# Redesigning a minibinder against a bacterial phosphoesterase

Target phosphoesterase sequence: MRIGIVSDTHNNLENCRQIVDLFNEARVESVIHTGDITQSKTIDVFSELQMPMVGVFGNNDVERESLNVAMDRHGFSFIDPPLTLEWFSRRLVVVHDPLQLQELDTAEYDVVIHGHTHRQIIEYRGEKLTFNPGECAGIMKGFNAIGILDLNDLSPQILTF

Starting binder sequence: MINFKDVDYFRIYQYGPGIVYIEFYTKDGRIERVRVELDADSPEEFDEKVAELIEELRRRRRR

Predicted starting complex, target first:
Amino acid sequence: MRIGIVSDTHNNLENCRQIVDLFNEARVESVIHTGDITQSKTIDVFSELQMPMVGVFGNNDVERESLNVAMDRHGFSFIDPPLTLEWFSRRLVVVHDPLQLQELDTAEYDVVIHGHTHRQIIEYRGEKLTFNPGECAGIMKGFNAIGILDLNDLSPQILTF
Amino acid sequence: MINFKDVDYFRIYQYGPGIVYIEFYTKDGRIERVRVELDADSPEEFDEKVAELIEELRRRRRR
């Protein structure tokens, strides 16, 4: 099972269109967004994904009513962190701010995914992965990034744009 | 050269065009940082070389 991971889009619609193309071309089975979206227009762009998207709200996702209306319209599901998933026999936890992990027993999870820092993190403790693909806000061209994670072996692939 | 028996965990991140940092966190609490330049002619080649580096580090850790 291959999944897409995207973080911190901050309503950069041009980047979001490219993210959609990248995930559709990769044929990932599901997409996780780690928060800081931040507007319903971004959700409308992500409606062109050919696979489901789930995620968590970030600290800048303050327009909750409009975000939830757009999510509902397109069948997406976002919650306040933490989001826990069990896919392909892997236990995943998704937060936005890595400080939110302090209240969790992260040893229970095979994969920890976060955003917020706008910094790419690929960390292995044994075979357990902590992952942030980096940001897609467009602060610097060529440093936007998404992740593709193969849940069979927990191997990540970073795609920069 | 880091001794992988001393490593508790490691982190990998991109810092600039063609540049990856590896941080090794040792069991006694030290951090050893290594800068790696990946010679790549395209973004796609760079991303592939990063993936290869990650898998090599995972293999060495398992030994």
């Amino acid at each position: 099972m291959r999944i897409g991971i995207v973080s911190d889009t901050h309503n950069n619609l041009e980047n979001c269109r490219q993210i959609v193309d990248l995930f559709n071309e990769a044929r990932v089975e599901s997409v996780i967004h780690t928060g800081d979206i931040t507007q319903s227009k971004t959700i409308d762009v992500f409606s062109e994904l050919q696979m489901p998207m789930v995620g968590v709200f970030g600290n800048n996702d303050v327009e909750r009513e409009s975000l939830n209306v757009a999510m509902d319209r397109h069948g997406f599901s976002f919650i306040d962190p933490p989001l826990t998933l069990e896919w392909f026999s892997r236990r995943l936890v998704v937060v936005h701010d890595p400080l939110q992990l302090q209240e969790l027993d992260t040893a229970e999870y095979d994969v920890v995914i976060h955003g917020h820092t706008h910094r790419q993190i690929i960390e292995y403790r044994g075979e357990k992965l902590t992952f942030n693909p980096g940001e897609c806000a467009g602060i610097m061209k060529g440093f936007n990034a998404i992740g593709i994670l193969d849940l069979n072996d927990l191997s990540p692939q970073i795609l920069t744009f | 050269m880091i001794n992988f028996k001393d490593v508790d965990y490691f982190r990998i991140y991109q810092y600039g065009p063609g540049i990856v940092y590896i941080e090794f966190y040792t069991k006694d609490g030290r951090i050893e940082r290594v800068r790696v330049e990946l010679d790549a002619d395209s973004p796609e080649e760079f991303d592939e070389k990063v993936a290869e580096l990650i898998e090599e580090l995972r293999r060495r850790r398992r030994r």

The site lies mainly along two stretches of the target, Arg119 to Glu127 and Asp153 to Thr160, with Phe143 nearby. The binder's first strand pairs with the first stretch, and its helix reaches across both. The binder has 63 residues, so every residue below numbered over 100 is the target's, and all others are the binder's.

All structures and binding changes here are computed predictions, not measurements. Each candidate is made from the running best and compared with it.

## 1. D8N+R11K

Q: On the first strand, Asp8 forms a salt bridge with target Arg125, and Arg11 with Glu123. Would you expect D8N+R11K to loosen the binder's hold?

A: Yes, the predicted hold loosens. Lys11 still rests against Glu123, but both salt bridges disappear, which probably explains the loss.

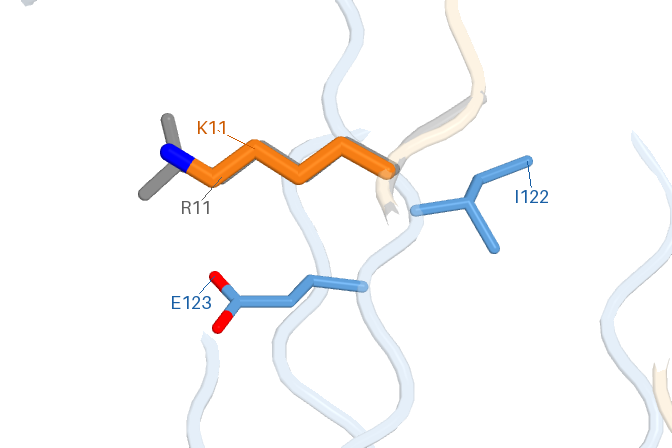
R11K, with the old side chain gray, the new one orange, and target Ile122 and Glu123 blue. Here and below, any dashes link polar atoms that lie close in one sampled model; the discussion ignores those that don't recur across predictions.

## 2. I12M

Q: Ile12, on the same strand, shares a backbone hydrogen bond with target Ile122. Is the I12M version a better binder than the running best?

A: Yes, it is predicted to be better, and becomes the running best. Met12 keeps the bond and also packs against Ile122, perhaps thanks to its longer, flexible side chain. Binder Arg58 loses a hydrogen bond to Leu154.

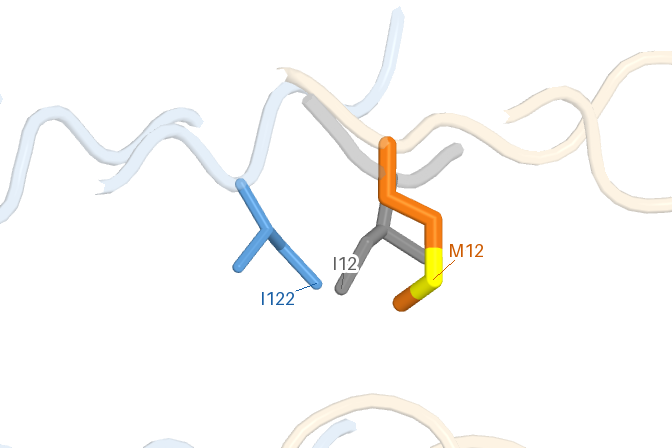
I12M beside target Ile122.

## 3. Y9Q+R58H

Q: Strand residue Tyr9 lies against target Glu123 and Arg125. Helix residue Arg58 touches Tyr124, pairs with Glu127 and hydrogen-bonds to the Asp153 backbone. How would Y9Q+R58H change engagement?

A: It greatly weakens predicted engagement, leaving no reliable placement for the binder. Histidine, shorter and mostly neutral, probably cannot replace arginine here, though losing Tyr9 may contribute.

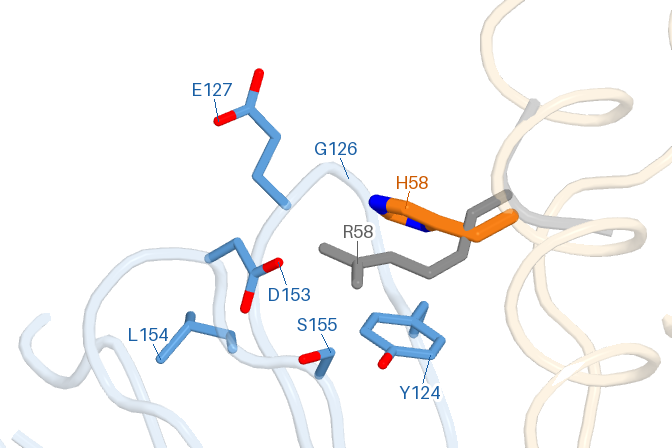
R58H near target Tyr124, Glu127 and Asp153.

## 4. R58Y+R62H

Q: Helix residues Arg58 and Arg62 both form salt bridges with target Glu127. If R58Y+R62H were the only difference, would binding remain the same?

A: No, predicted binding falls sharply, and the bound arrangement becomes uncertain. Removing two positive charges beside Glu127 is a likely cause.

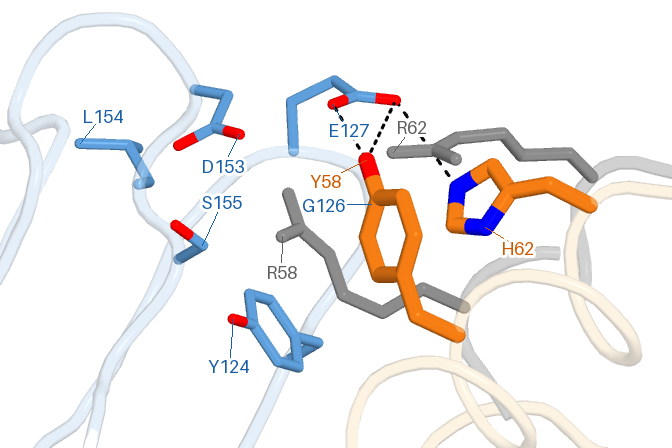
R58Y+R62H near target Tyr124, Glu127 and Asp153.

## 5. Y9G+Y25F

Q: Tyr9 covers target Glu123 and Arg125, while Tyr25, on the second strand, makes no lasting contact. Would you expect Y9G+Y25F to loosen the hold?

A: No, the modelled hold tightens, and this becomes the running best. Gly9 only grazes Tyr124, while Phe25 takes over against Glu123 and Arg125, possibly using the vacated space. Binder Arg61 gains contact with Gly126, although Asp8 loses its salt bridge and Gln14 its hydrogen bond to Gln120.

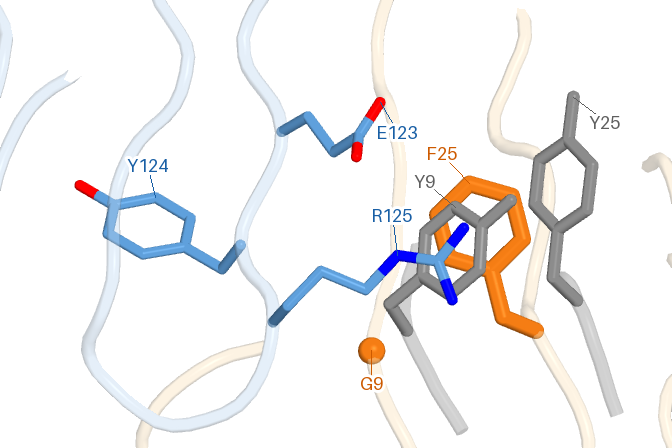
Y9G+Y25F with target Glu123, Tyr124 and Arg125.

## 6. I54L

Q: Helix residue Ile54 sits against target Ile122 and Pro156. Is the I54L version a better binder?

A: No, they are predicted to be on par, so Ile54 stays. Leu54 keeps both contacts and adds Tyr124, to which Arg58 gains a hydrogen bond. This patch seems to accept either hydrophobic shape.

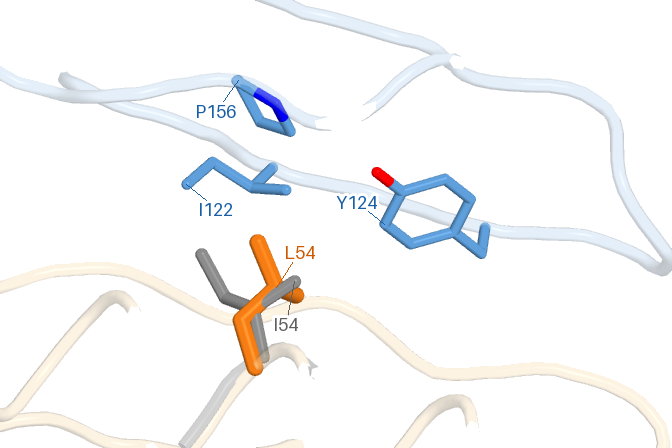
I54L with target Ile122, Tyr124 and Pro156.

## 7. R11W+Y13W

Q: On the first strand, Arg11 touches target Ile121 and pairs with Glu123, close to the like-charged Arg125. Tyr13 brushes Gln120 and Ile121. How would R11W+Y13W change engagement?

A: Computed engagement is far weaker, with no dependable docking. Two bulky rings may crowd the paired strands, and tryptophan cannot supply the salt bridge.

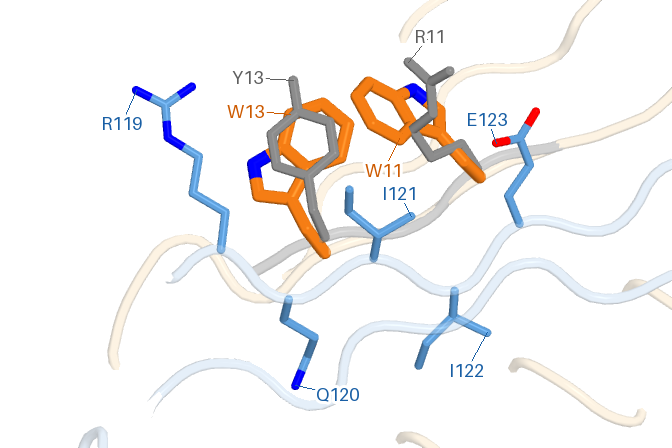
R11W+Y13W along target Arg119 to Glu123.

## 8. F10R+Q14E

Q: Strand residue Phe10 packs against target Tyr124 and pairs with its backbone, while Gln14 touches Phe143. With F10R+Q14E as the only difference, would binding remain the same?

A: No, predicted binding drops steeply, and no trustworthy complex emerges. Both replacements put charges where the binder met aromatic rings, and either could be costly.

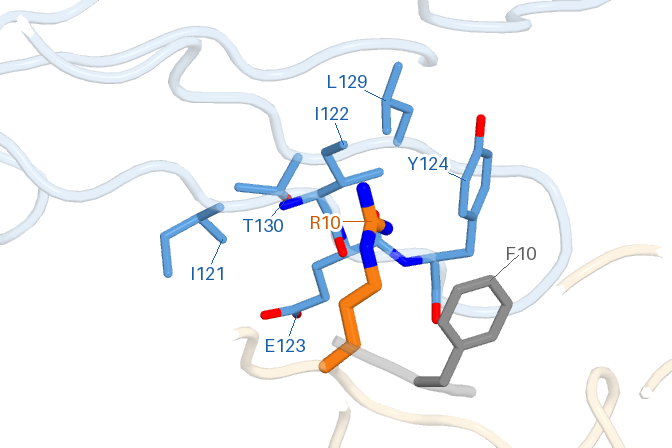
F10R laid onto the earlier design's pose, near target Ile122, Tyr124 and Leu129.

## 9. D8W+F10K

Q: Asp8 now shares a backbone hydrogen bond with target Gly126, and Phe10 lies against Tyr124. Would you expect D8W+F10K to loosen the hold?

A: Yes, the predicted hold loosens greatly, and the binder's position is unresolved. Trading the Phe10 ring for a charge is again a suspect, though Trp8 may also interfere.

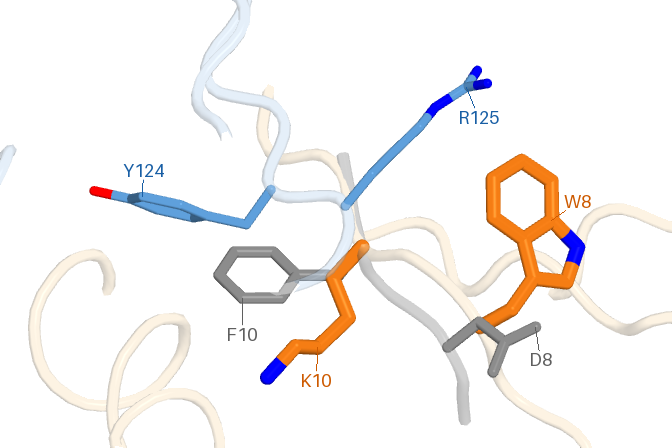
D8W+F10K near target Tyr124 and Arg125.

## 10. Q14P+R61A

Q: Strand residue Gln14 touches target Phe143. Helix residue Arg61 hydrogen-bonds to the Gly126 backbone and pairs with Glu127. Is the Q14P+R61A version a better binder?

A: Yes, it is predicted to be far better, and becomes the running best. Pro14 settles against Gln120 and Ile122, while Ala61 makes no lasting contact. Proline may add nonpolar packing and stiffen the backbone, but neither replacement is tested alone.

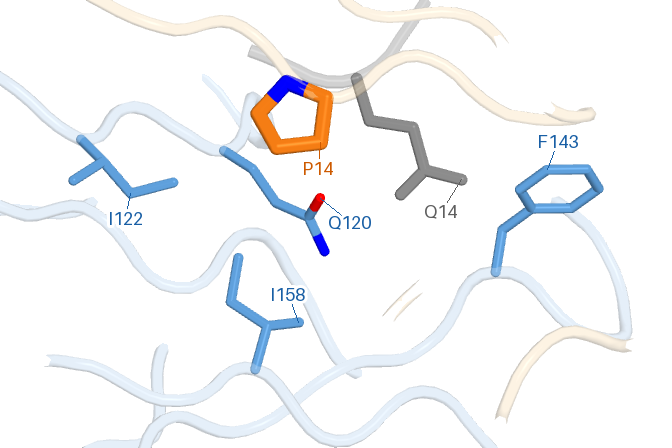
Q14P among target Gln120, Ile122, Phe143 and Ile158.

## 11. F25Y+R58L

Q: Phe25 covers target Glu123 and Arg125, and Arg58 links Tyr124, Glu127 and Asp153. How would F25Y+R58L change engagement?

A: It weakens modelled engagement greatly. Tyr25 adds a hydrogen bond to Glu123, but Leu58 retains only the Tyr124 contact. The missing salt bridge plausibly matters, even though Arg62 takes over the bond to Asp153.

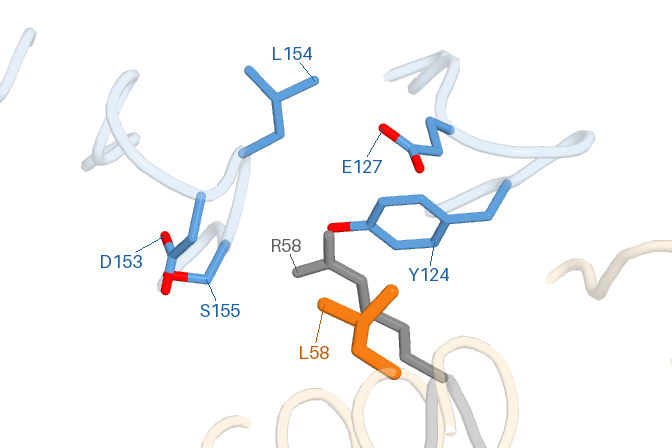
R58L near target Tyr124, Glu127 and Asp153.

## 12. M12W+R58Q

Q: Met12 pairs with the backbone of target Ile122, and Arg58 reaches Tyr124, Glu127 and Asp153. If M12W+R58Q were the only difference, would binding remain the same?

A: No, computed binding decreases sharply. Trp12 adds packing against Ile122 and Ile158, and Gln58 hydrogen-bonds to Tyr124. However, Glu127 loses its salt bridges to both positions 58 and 62, which probably outweighs those additions.

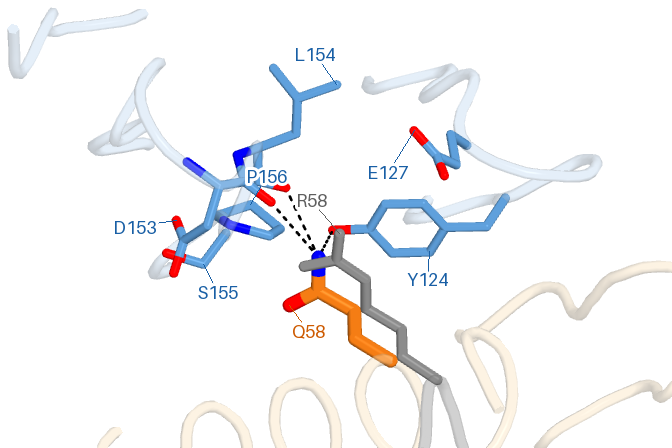
R58Q near target Tyr124, Glu127 and Pro156.

## 13. P17K+F24Y

Q: Neither Pro17, in a loop, nor Phe24, on the second strand, consistently touches the target in the running best. Would you expect P17K+F24Y to loosen the hold?

A: No, the predicted hold is about the same, and the pair is not kept. The new residues also stay clear of the target, presumably explaining the tie.

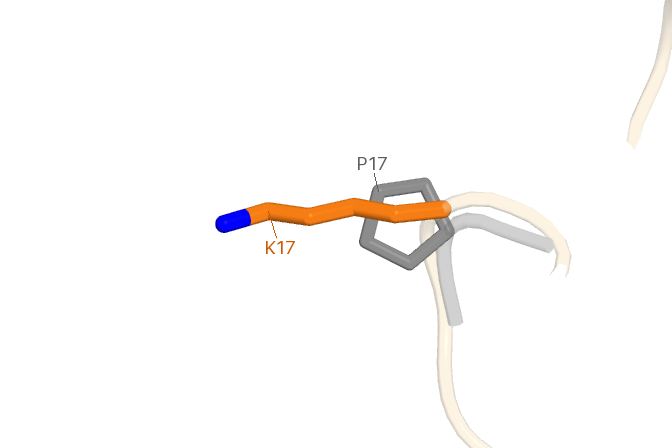
P17K, with no target residue close enough to draw.

## 14. E45D

Q: Helix residue Glu45 has no persistent target contact. Is the E45D version a better binder?

A: No, they are computed to be on par, so Glu45 stays. Asp45 keeps the charge and likewise lacks a target partner, so the interface probably changes little.

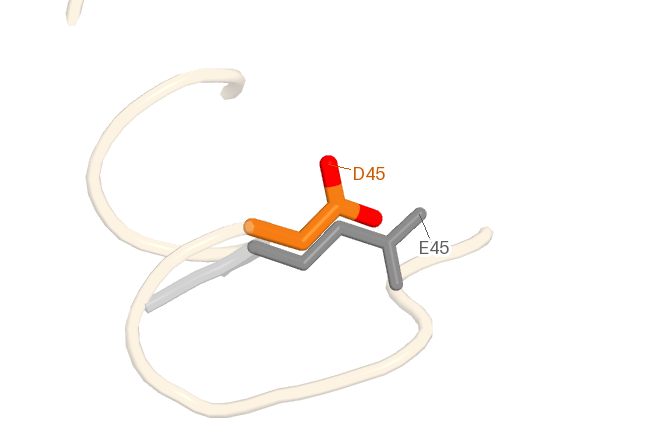
E45D, with no target residue within drawing range.

## 15. F10Y+R62T

Q: Phe10 rests on target Tyr124, and Arg62 pairs with Glu127. How would F10Y+R62T change engagement?

A: It weakens predicted engagement. Tyr10 preserves the packing and backbone bond, whereas Thr62 scarcely reaches Glu127. Binder Glu55 gains a hydrogen bond to Ser155. The lost salt bridge seems the likelier cause, though the Tyr10 hydroxyl cannot be excluded.

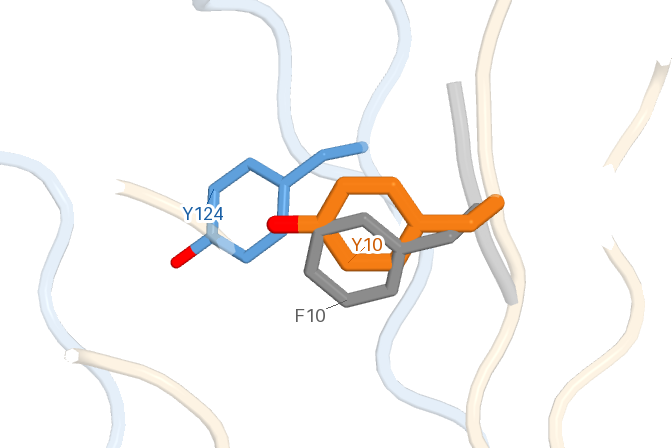
F10Y beside target Tyr124.

## 16. I54R+R58P

Q: Ile54 nestles against target Ile122, Tyr124 and Pro156, a helical turn from where Arg58 meets Tyr124, Glu127 and Asp153. With only I54R+R58P changed, would binding remain the same?

A: No, predicted binding is far lower. Arg54 keeps the packing and hydrogen-bonds to the Pro156 backbone, but Pro58 loses contact. Binder Arg59 now meets Tyr124, Gly126 and Asp153, suggesting that proline distorts the helix.

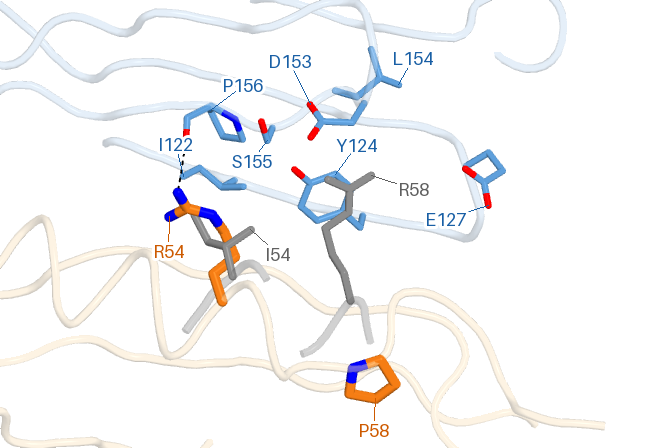
I54R+R58P near target Ile122, Tyr124, Glu127 and Pro156.

## 17. G9S+R58Q

Q: Gly9 skims target Tyr124 and Arg125, while Arg58 contacts Tyr124, Glu127 and Asp153. Would you expect G9S+R58Q to loosen the hold?

A: Yes, the modelled hold loosens greatly. Ser9 touches Arg125, Phe25 loses Glu123, and Gln58 keeps only Tyr124. Losing arginine's charge and reach probably hurts, and serine may also displace Phe25.

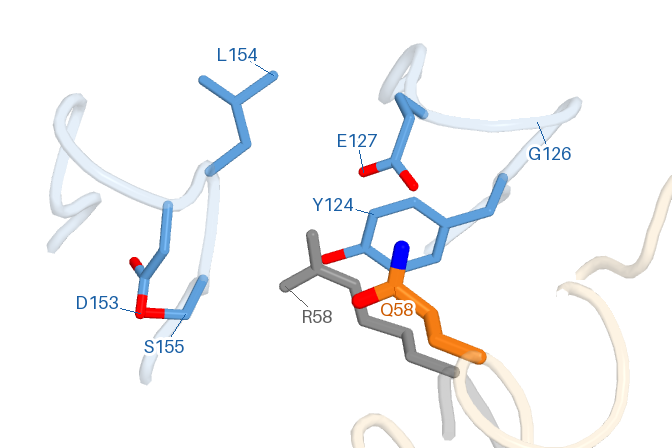
R58Q near target Tyr124, Gly126, Glu127 and Asp153.

## The overall best

Candidate 10, carrying Y9G+I12M+Q14P+Y25F+R61A, is the overall best. It has a confidently modelled interface and is predicted to bind far better than the start.

Final sequence: MINFKDVDGFRMYPYGPGIVYIEFFTKDGRIERVRVELDADSPEEFDEKVAELIEELRRRARR

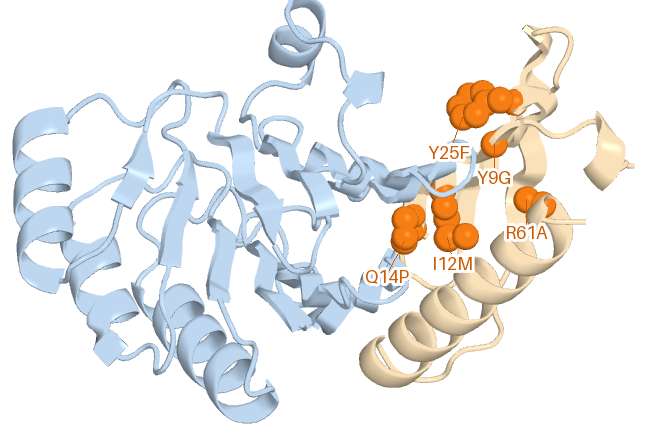
The final complex, with the target pale blue, the binder pale orange and side chains that differ from the start as orange spheres.

## What this target wants

The predictions favor a strand whose positions 10 and 12 pair with the backbone of target Tyr124 and Ile122. They prefer an aromatic ring at 10, arginine at 11 facing Glu123, and methionine over isoleucine at 12. Gly9 with Phe25, and Pro14 with Ala61, are supported as pairs.

On the helix, they favor a medium-sized hydrophobic residue at 54 and arginines at 58 and 62 facing Glu127. Every candidate lacking Arg58 is predicted to bind far worse, although each carries a second replacement. Asp47 contacts target Ile158 to Thr160 but is never varied.

The predictions argue against removing those arginines or placing charge at 10, tryptophans together at 11 and 13, or proline at 58. Extra contacts alone do not guarantee better predicted binding, and the replacements tried away from the interface make little difference.